# Substitutions in an antibody Fv against a Bangiophyceae ubiquitin-like protein

The target was a ubiquitin-like domain-containing protein from Bangiophyceae.

Target sequence, possibly one domain of the protein: MIDVICDDRLGVKLRVRCNPDDTIADLKKLIAAQTGTRAEKLRIQKFYTVYKDHIMLSDYEIKHGTEVEIYYD

Starting Fv, numbered sequentially along each chain: VH: EVQLVQSGAEVKKPGSSVKVSCKASGYISKFILINWVRQAPGQGLEWMGEIDIDYDVTFYAQKFQGRVTITADKSTSTAYMELSSLRSEDTAVYYCARTLERGGLPYGLAYWGQGTTVTVSS VL: DIQMTQSPSSLSASVGDRVTITCRISENVEKYVAWYQQKPGKAPKLLIYAADNLEDGVPSRFSGSGSGTDFTLTISSLQPEDFATYYCQHDWNKPWTFGQGTKLEIK

In silico complex, binder last:
């Protein structure tokens, strides 16, 4: 289990506990569960890289304490 | 086949608590989202909250915030709903239900437990 | 919370009739609406998901339509087993809520 810090860029940072072999789609589902929103409405990125749903967190080198940005489309 | 089996009927006094269990079995996906819905006699359906059993993440309807506690035991695929400070208007059938999954996304409540009747009377 | 208002609250109809039940929602939920049938003493049964998708095993006389704030459940030719209470429900942002129900009775 690792903690990923999800920043909505509006003053809220969510600590989301997940597994390194979870996919980005799985991370979206976990964020949605904490926020009461729909996972398919989320976009996750770091700087200018938009993360793709089917890729594992570890493949993007997302580790414990990594910060990512979340957007609602 | 997905099945949800709930604990048996309860008769409770005002001011006490009740804890209803919901065991999920059959085909089990990575995300097991159990919802709790109640229905008072002759009344409609009321959503109470949900839990992801595997990640232990909960979301509560504001009406029940502070009185309801939803928990899970991942090892037995069982969810629990505890309602405290019971009143006569809490007399209802309590259902657990699991979302329909299509394209990896939750839609509607496709799988329902048999319901647990909770009667609050003095 | 998102409010859902069904119309009518009750109706009487004959076998073979076309029945329409509507659901008006207090904000745009896109197509995130489900419909349920409930018979006395039983758990609700999912009929329609995502506004217009028929759940497996549900007879084709049931259909759903709508988007945004106005949704409709239609039974094209009413059968004796269709006398029940029907609920709409949004599965947009939480908390999820149900309409108050529509009781369909045999005439």

All structures and binding effects described here were computed rather than measured, and are best taken as plausible estimates.

## Serine in place of heavy-chain Leu105

With serine in place of heavy-chain Leu105, in CDR-H3, the modelled interface improved over the starting design. Leucine had rested against target Glu40, whereas serine only grazed target Arg38 and Glu40. Heavy-chain Lys30 also stopped packing against target Asp26. A small polar residue may have suited this charged patch better than a hydrophobic one. The mutant became the template, meaning the best design so far, on which later mutants were built and against which they were judged.

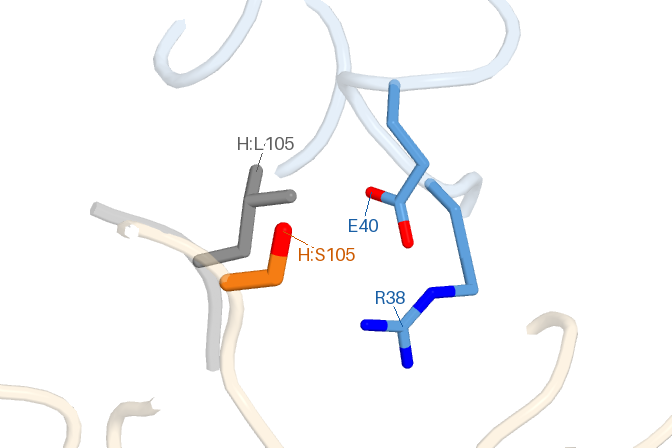
Serine (orange) in place of heavy-chain Leu105 (gray), with target Arg38 and Glu40 (blue). In every panel, a dashed line is a polar contact in that particular model; only those that persist from model to model count as bonds in the text.

## Phenylalanine, alanine and lysine in place of heavy-chain Tyr55, Gly104 and Tyr107

Predicted binding was far weaker with these substitutions, and the template was kept. Tyr55, in CDR-H2, had hydrogen-bonded to target Asp22 and lain against target Leu30. In CDR-H3, Gly104 and Tyr107 had only brushed target Lys29 and Arg38, respectively. The mutant could not be placed reliably on the target. Phenylalanine lacked the hydrogen-bonding hydroxyl, but the loss could not be assigned to any one substitution.

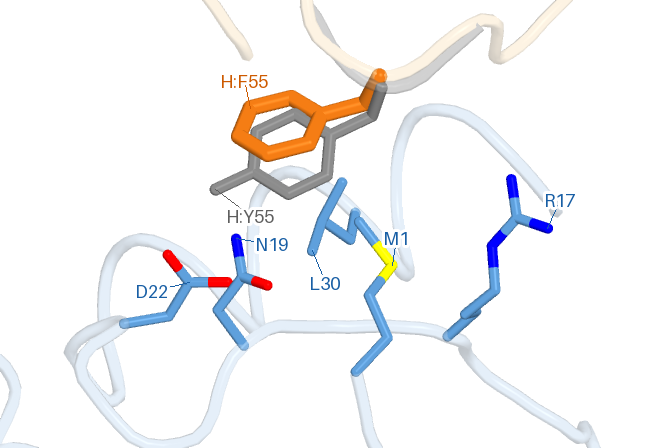
Phenylalanine in place of heavy-chain Tyr55, with target Met1, Asp22 and Leu30.

## Glycine and methionine in place of heavy-chain Phe59 and Tyr107, threonine in place of light-chain Tyr32

This combination had a large negative predicted effect and was dropped. Heavy-chain Phe59, in CDR-H2, had covered target Thr35 and Gly36, while heavy-chain Tyr107 had made only slight contact. Light-chain Tyr32, in CDR-L1, had leaned on target Arg38 and Lys41 and hydrogen-bonded to target Glu40. No dependable binding geometry emerged, perhaps because removing three aromatic rings took away too much packing surface.

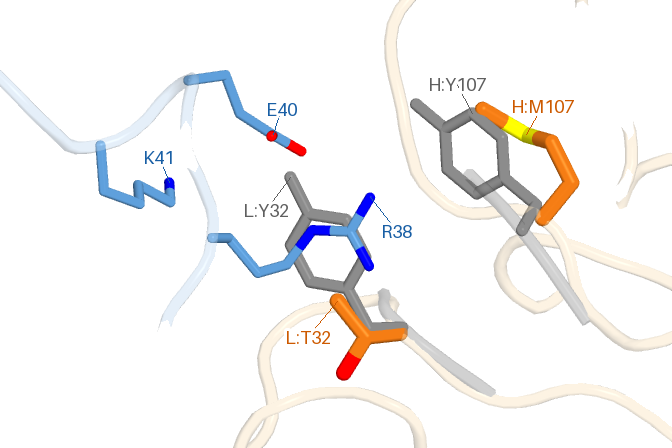
Threonine in place of light-chain Tyr32 and methionine in place of heavy-chain Tyr107, with target Arg38, Glu40 and Lys41.

## Tyrosine in place of light-chain Asp91

Predicted affinity was much lower with tyrosine in place of light-chain Asp91, so aspartate stayed. This CDR-L3 residue had made a backbone hydrogen bond with target Arg38, and the mutant's position on the target was uncertain. A bulky neutral ring probably fitted poorly where a short acid had complemented the arginine.

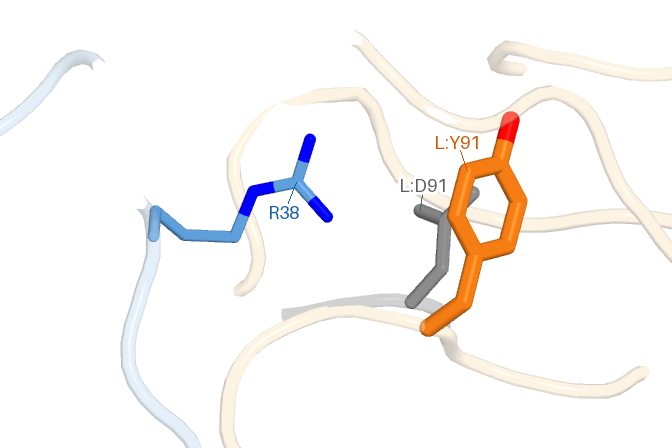
Tyrosine in place of light-chain Asp91, with target Arg38.

## Phenylalanine in place of heavy-chain Pro106

Phenylalanine in place of heavy-chain Pro106 made predicted binding stronger and entered the template. It kept this CDR-H3 position's backbone hydrogen bond to target Arg38 and added packing against target Lys29, on a helix. Aromatic rings can lie along the hydrocarbon stem of lysine, which may explain the gain.

Elsewhere, heavy-chain Lys30 regained its packing with target Asp26, and heavy-chain Ser105 formed a hydrogen bond to target Glu40. Light-chain Tyr32 lost its own bond to that glutamate, and light-chain Asn93 no longer packed against target Thr37.

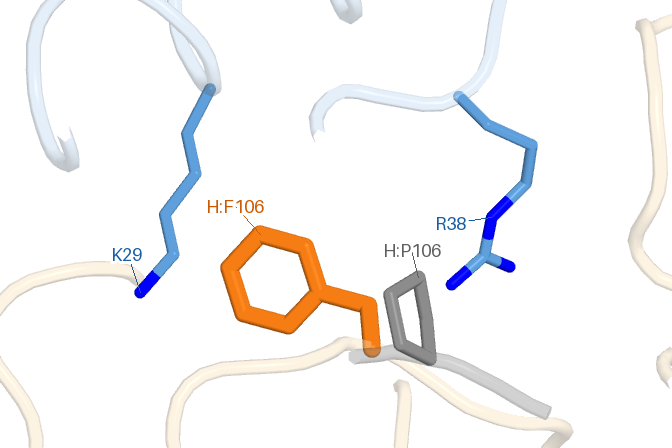
Phenylalanine in place of heavy-chain Pro106, with target Lys29 and Arg38.

## Isoleucine in place of light-chain Val29

The predicted effect of isoleucine in place of light-chain Val29 was about neutral, and it was not adopted. Neither residue made steady contact with the target from this CDR-L1 position. Light-chain Tyr32 gained packing and a hydrogen bond with target Glu40 while heavy-chain Ser105 lost its bond there, an exchange that may have roughly balanced out.

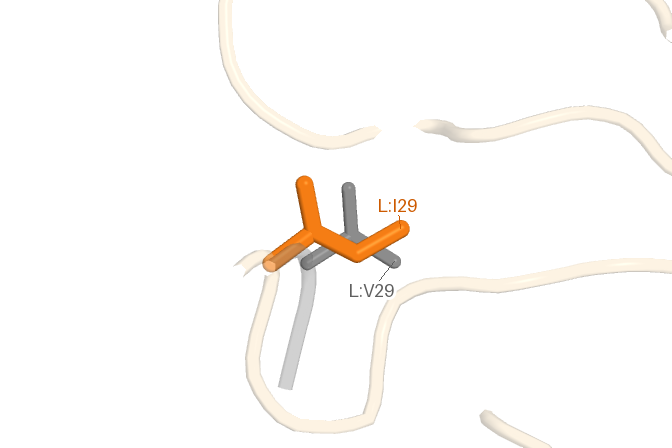
Isoleucine in place of light-chain Val29, with no target residue near enough to draw.

## Serine in place of heavy-chain Thr99

Serine in place of heavy-chain Thr99 left predicted affinity essentially unchanged. Neither side chain consistently reached the target from this part of CDR-H3, so the missing methyl group apparently mattered little. The template kept threonine.

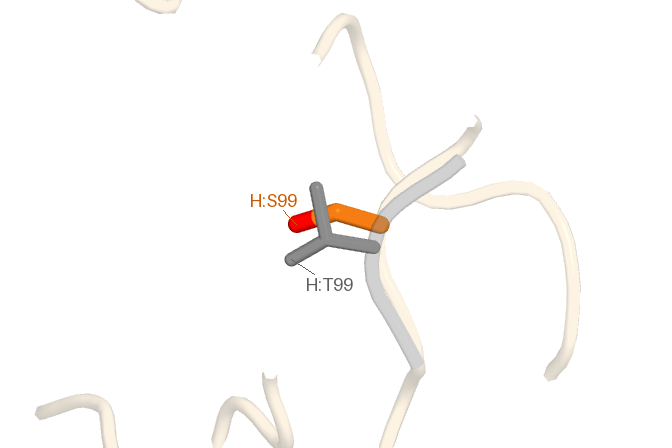
Serine in place of heavy-chain Thr99, with no target residue near enough to draw.

## Leucine, aspartate and glutamine in place of heavy-chain Phe31, Tyr55 and Phe59

The modelled interface deteriorated sharply in this mutant, which was set aside. Phe31, in CDR-H1, had sat on the target's helical residues Asp26, Lys29 and Leu30. Tyr55 had engaged target Met1, Asp22 and Leu30, and Phe59 had covered target Thr35 and Gly36. With all three rings replaced, no trustworthy arrangement was found. The new aspartate may also have been repelled by target Asp22.

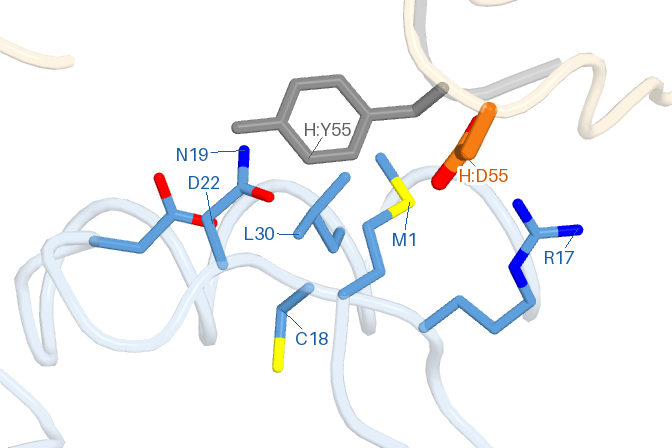
Aspartate in place of heavy-chain Tyr55, with target Met1, Asp22 and Leu30.

## Leucine in place of heavy-chain Phe31

On its own, leucine in place of heavy-chain Phe31 made predicted binding far weaker. Leucine still met target Lys29 and Leu30 but lost the packing against target Asp26. Hydrophobicity alone seemed insufficient, and the broad, flat ring was probably needed to span this helical surface. Phenylalanine was retained.

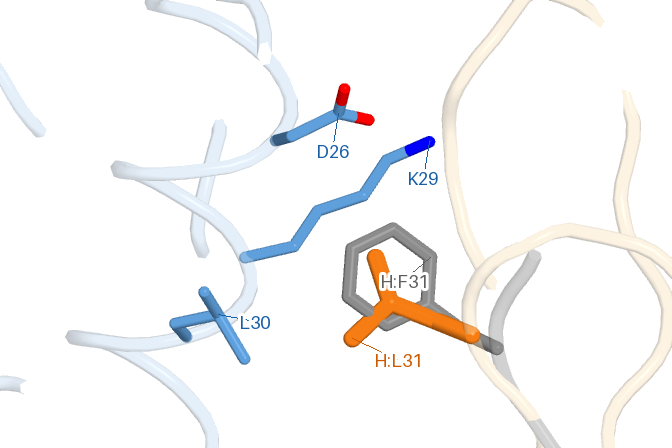
Leucine in place of heavy-chain Phe31, with target Asp26, Lys29 and Leu30.

## Glutamate in place of light-chain Asp91

Glutamate in place of light-chain Asp91 had a strongly negative predicted effect and was discarded. In the template, aspartate held target Arg38 through both a salt bridge and a backbone hydrogen bond. The mutant had no reliable placement despite keeping the charge. Together with the tyrosine result, this suggested that the site had little room for anything longer than aspartate.

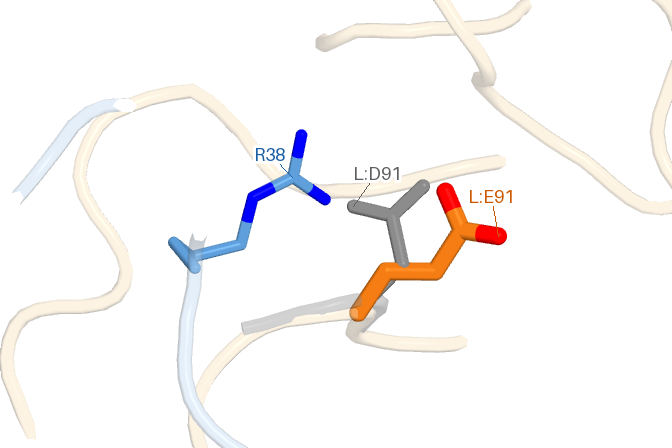
Glutamate in place of light-chain Asp91, with target Arg38.

## Valine, lysine and serine in place of heavy-chain Phe31, Tyr55 and Phe59

Predicted affinity was far lower for this mutant, leaving the template as it was. The three rings had lain across the target from Met1 and Asp22, over the helix around Leu30, to Gly36. How their replacements sat could not be established. Lysine could in principle have paired with target Asp22, but any such benefit apparently did not offset the lost aromatic packing.

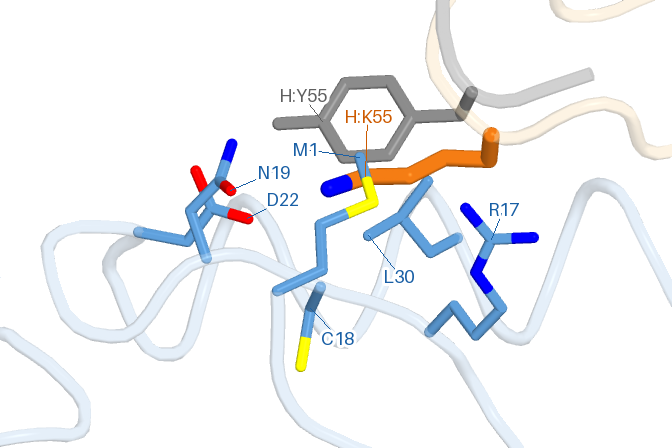
Lysine in place of heavy-chain Tyr55, with target Met1, Asp22 and Leu30.

## Tyrosine in place of heavy-chain Phe59, serine and glutamine in place of light-chain Tyr32 and Trp92

These substitutions together gave much weaker predicted binding, and none was carried forward. Heavy-chain Phe59 had contacted target Thr35 and Gly36. Light-chain Tyr32 and Trp92 had both pressed against target Arg38, with the CDR-L3 tryptophan also reaching target Lys41. The mutant's binding mode was unresolved. Aromatic faces pair well with positively charged side chains, so losing the light-chain rings was a plausible cause, though neither loss was tested alone.

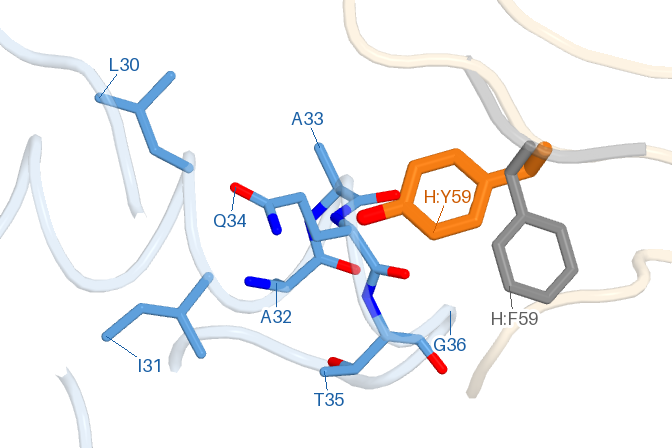
Tyrosine in place of heavy-chain Phe59, with target Gln34, Thr35 and Gly36.

## Glutamine in place of heavy-chain Phe31

With glutamine in place of heavy-chain Phe31, the modelled interface deteriorated greatly, and the template stood. Glutamine only skimmed target Asp26, Lys29 and Leu30, where the ring had packed. Heavy-chain Ser105 also lost its hydrogen bond to target Glu40, and light-chain Asp91 its salt bridge to target Arg38. As with leucine, a smaller, nonaromatic side chain seemed unable to cover the helix.

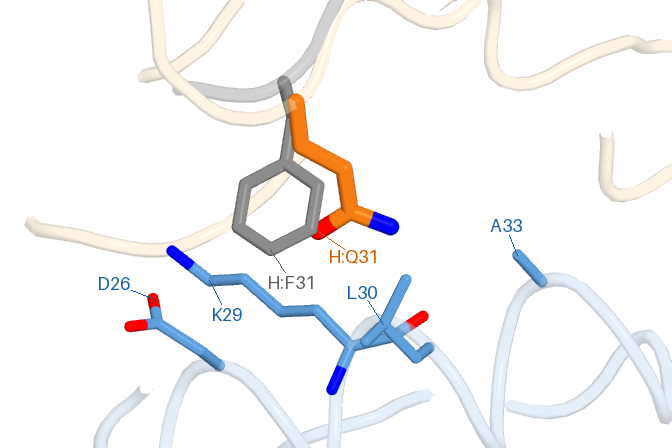
Glutamine in place of heavy-chain Phe31, with target Asp26, Lys29, Leu30 and Ala33.

## Phenylalanine in place of heavy-chain Tyr55

Tested alone, phenylalanine in place of heavy-chain Tyr55 lowered predicted affinity. The ring stayed against target Leu30 but lost the hydrogen bond to target Asp22 and the packing with target Met1. The salt bridge between light-chain Asp91 and target Arg38 also disappeared. The hydroxyl probably both bonded to the target and helped position the ring. Tyrosine remained in the template.

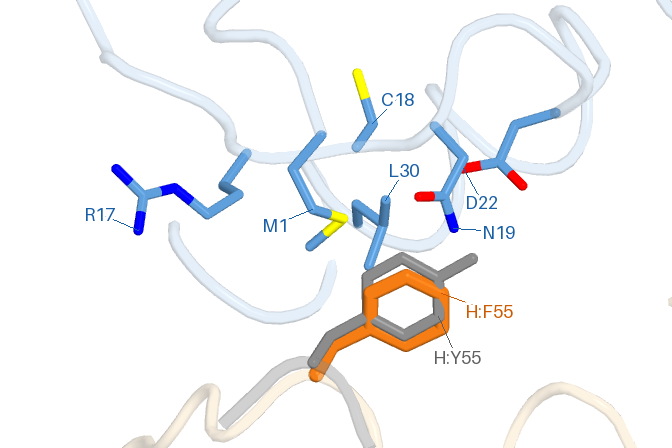
Phenylalanine in place of heavy-chain Tyr55, with target Met1, Cys18, Asp22 and Leu30.

## Isoleucine and valine in place of heavy-chain Leu33 and Asp52, lysine in place of light-chain Asn93

The predicted effect of this set was positive, and the mutant became the template. Heavy-chain position 33, in CDR-H1, had no persistent target contact before or after. In CDR-H2, Val52 lightly touched target Ala33, where aspartate had made no steady contact. In CDR-L3, Asn93 had grazed target Gly36, Thr37 and Arg38, while lysine grazed only the glycine. Heavy-chain Tyr55 gained packing against target Cys18, on a strand.

These small shifts did not clearly explain the gain. Removing a charge near target Ala33 may have helped, but no substitution could be credited individually.

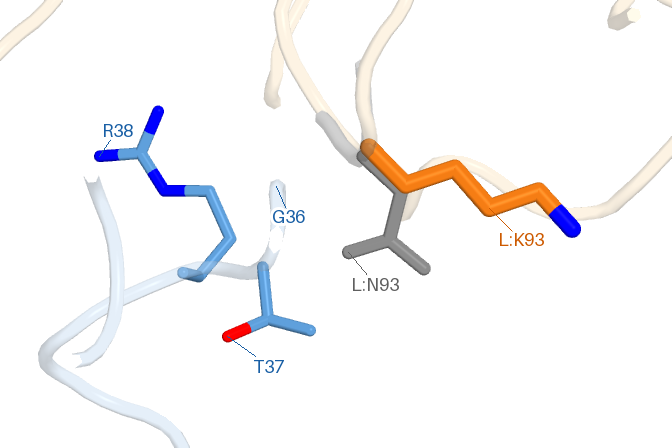
Lysine in place of light-chain Asn93, with target Gly36, Thr37 and Arg38.

## Histidine in place of heavy-chain Tyr55

Predicted binding was weaker with histidine in place of heavy-chain Tyr55, and the substitution was not kept. Tyrosine had nestled among target Met1, Cys18, Asp22 and Leu30 and hydrogen-bonded to the aspartate. Histidine kept only the packing with target Leu30. Although it can donate a hydrogen bond, it was probably too short to stand in for tyrosine.

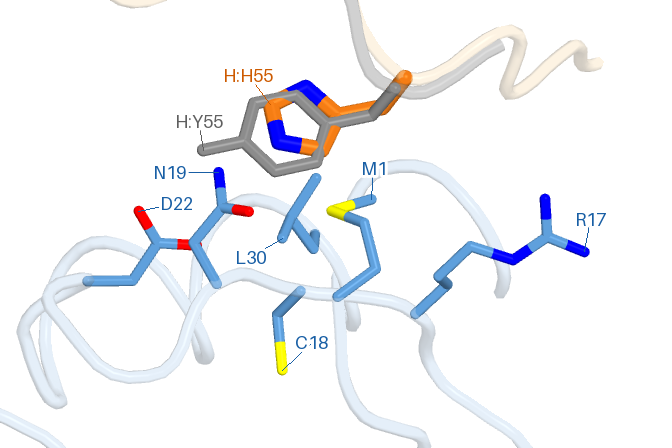
Histidine in place of heavy-chain Tyr55, with target Met1, Cys18, Asp22 and Leu30.

## The substitutions carried forward

The best design combined heavy-chain Ile33, Val52, Ser105 and Phe106 with light-chain Lys93. Its predicted binding was far stronger than that of the starting Fv, and its interface was modelled with confidence.

Final Fv: VH: EVQLVQSGAEVKKPGSSVKVSCKASGYISKFIIINWVRQAPGQGLEWMGEIVIDYDVTFYAQKFQGRVTITADKSTSTAYMELSSLRSEDTAVYYCARTLERGGSFYGLAYWGQGTTVTVSS VL: DIQMTQSPSSLSASVGDRVTITCRISENVEKYVAWYQQKPGKAPKLLIYAADNLEDGVPSRFSGSGSGTDFTLTISSLQPEDFATYYCQHDWKKPWTFGQGTKLEIK

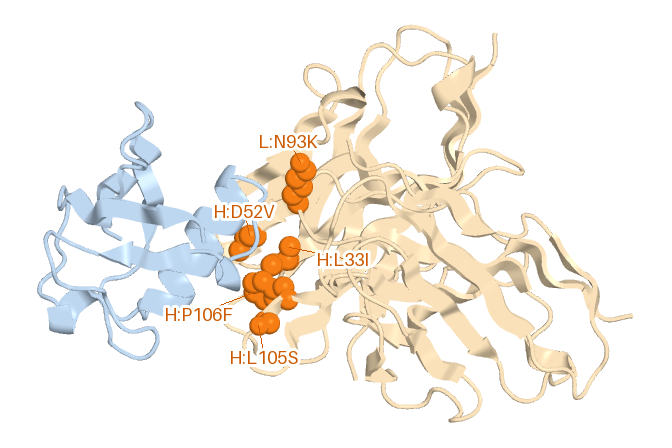
The whole final complex, with the target in pale blue, the binder in pale orange and the side chains that differ from the start as orange spheres.

## What this target wants from a binder

The predictions favored aromatic coverage of the target's helical face. Heavy-chain position 31 did best with phenylalanine across target Asp26, Lys29 and Leu30, and heavy-chain position 55 with tyrosine reaching target Asp22. In CDR-H3, phenylalanine at 106 against target Lys29 and a small polar serine at 105 beside target Glu40 each improved the modelled interface.

Around target Arg38, the models preferred the short acid of light-chain Asp91. The rings of light-chain Tyr32 and Trp92 also looked worth keeping, as did heavy-chain Phe59 over target Gln34 to Gly36, although these were replaced only in combinations. Further salt bridges, never tested by substitution, joined heavy-chain Lys30 to target Asp22 and Asp26, heavy-chain Glu101 to target Lys29, and light-chain Glu30 to target Lys41.

The predictions argued against removing several interface rings at once, shrinking heavy-chain Phe31, losing the hydroxyl of heavy-chain Tyr55 or enlarging light-chain Asp91. At those three positions, even conservative substitutions lowered predicted affinity.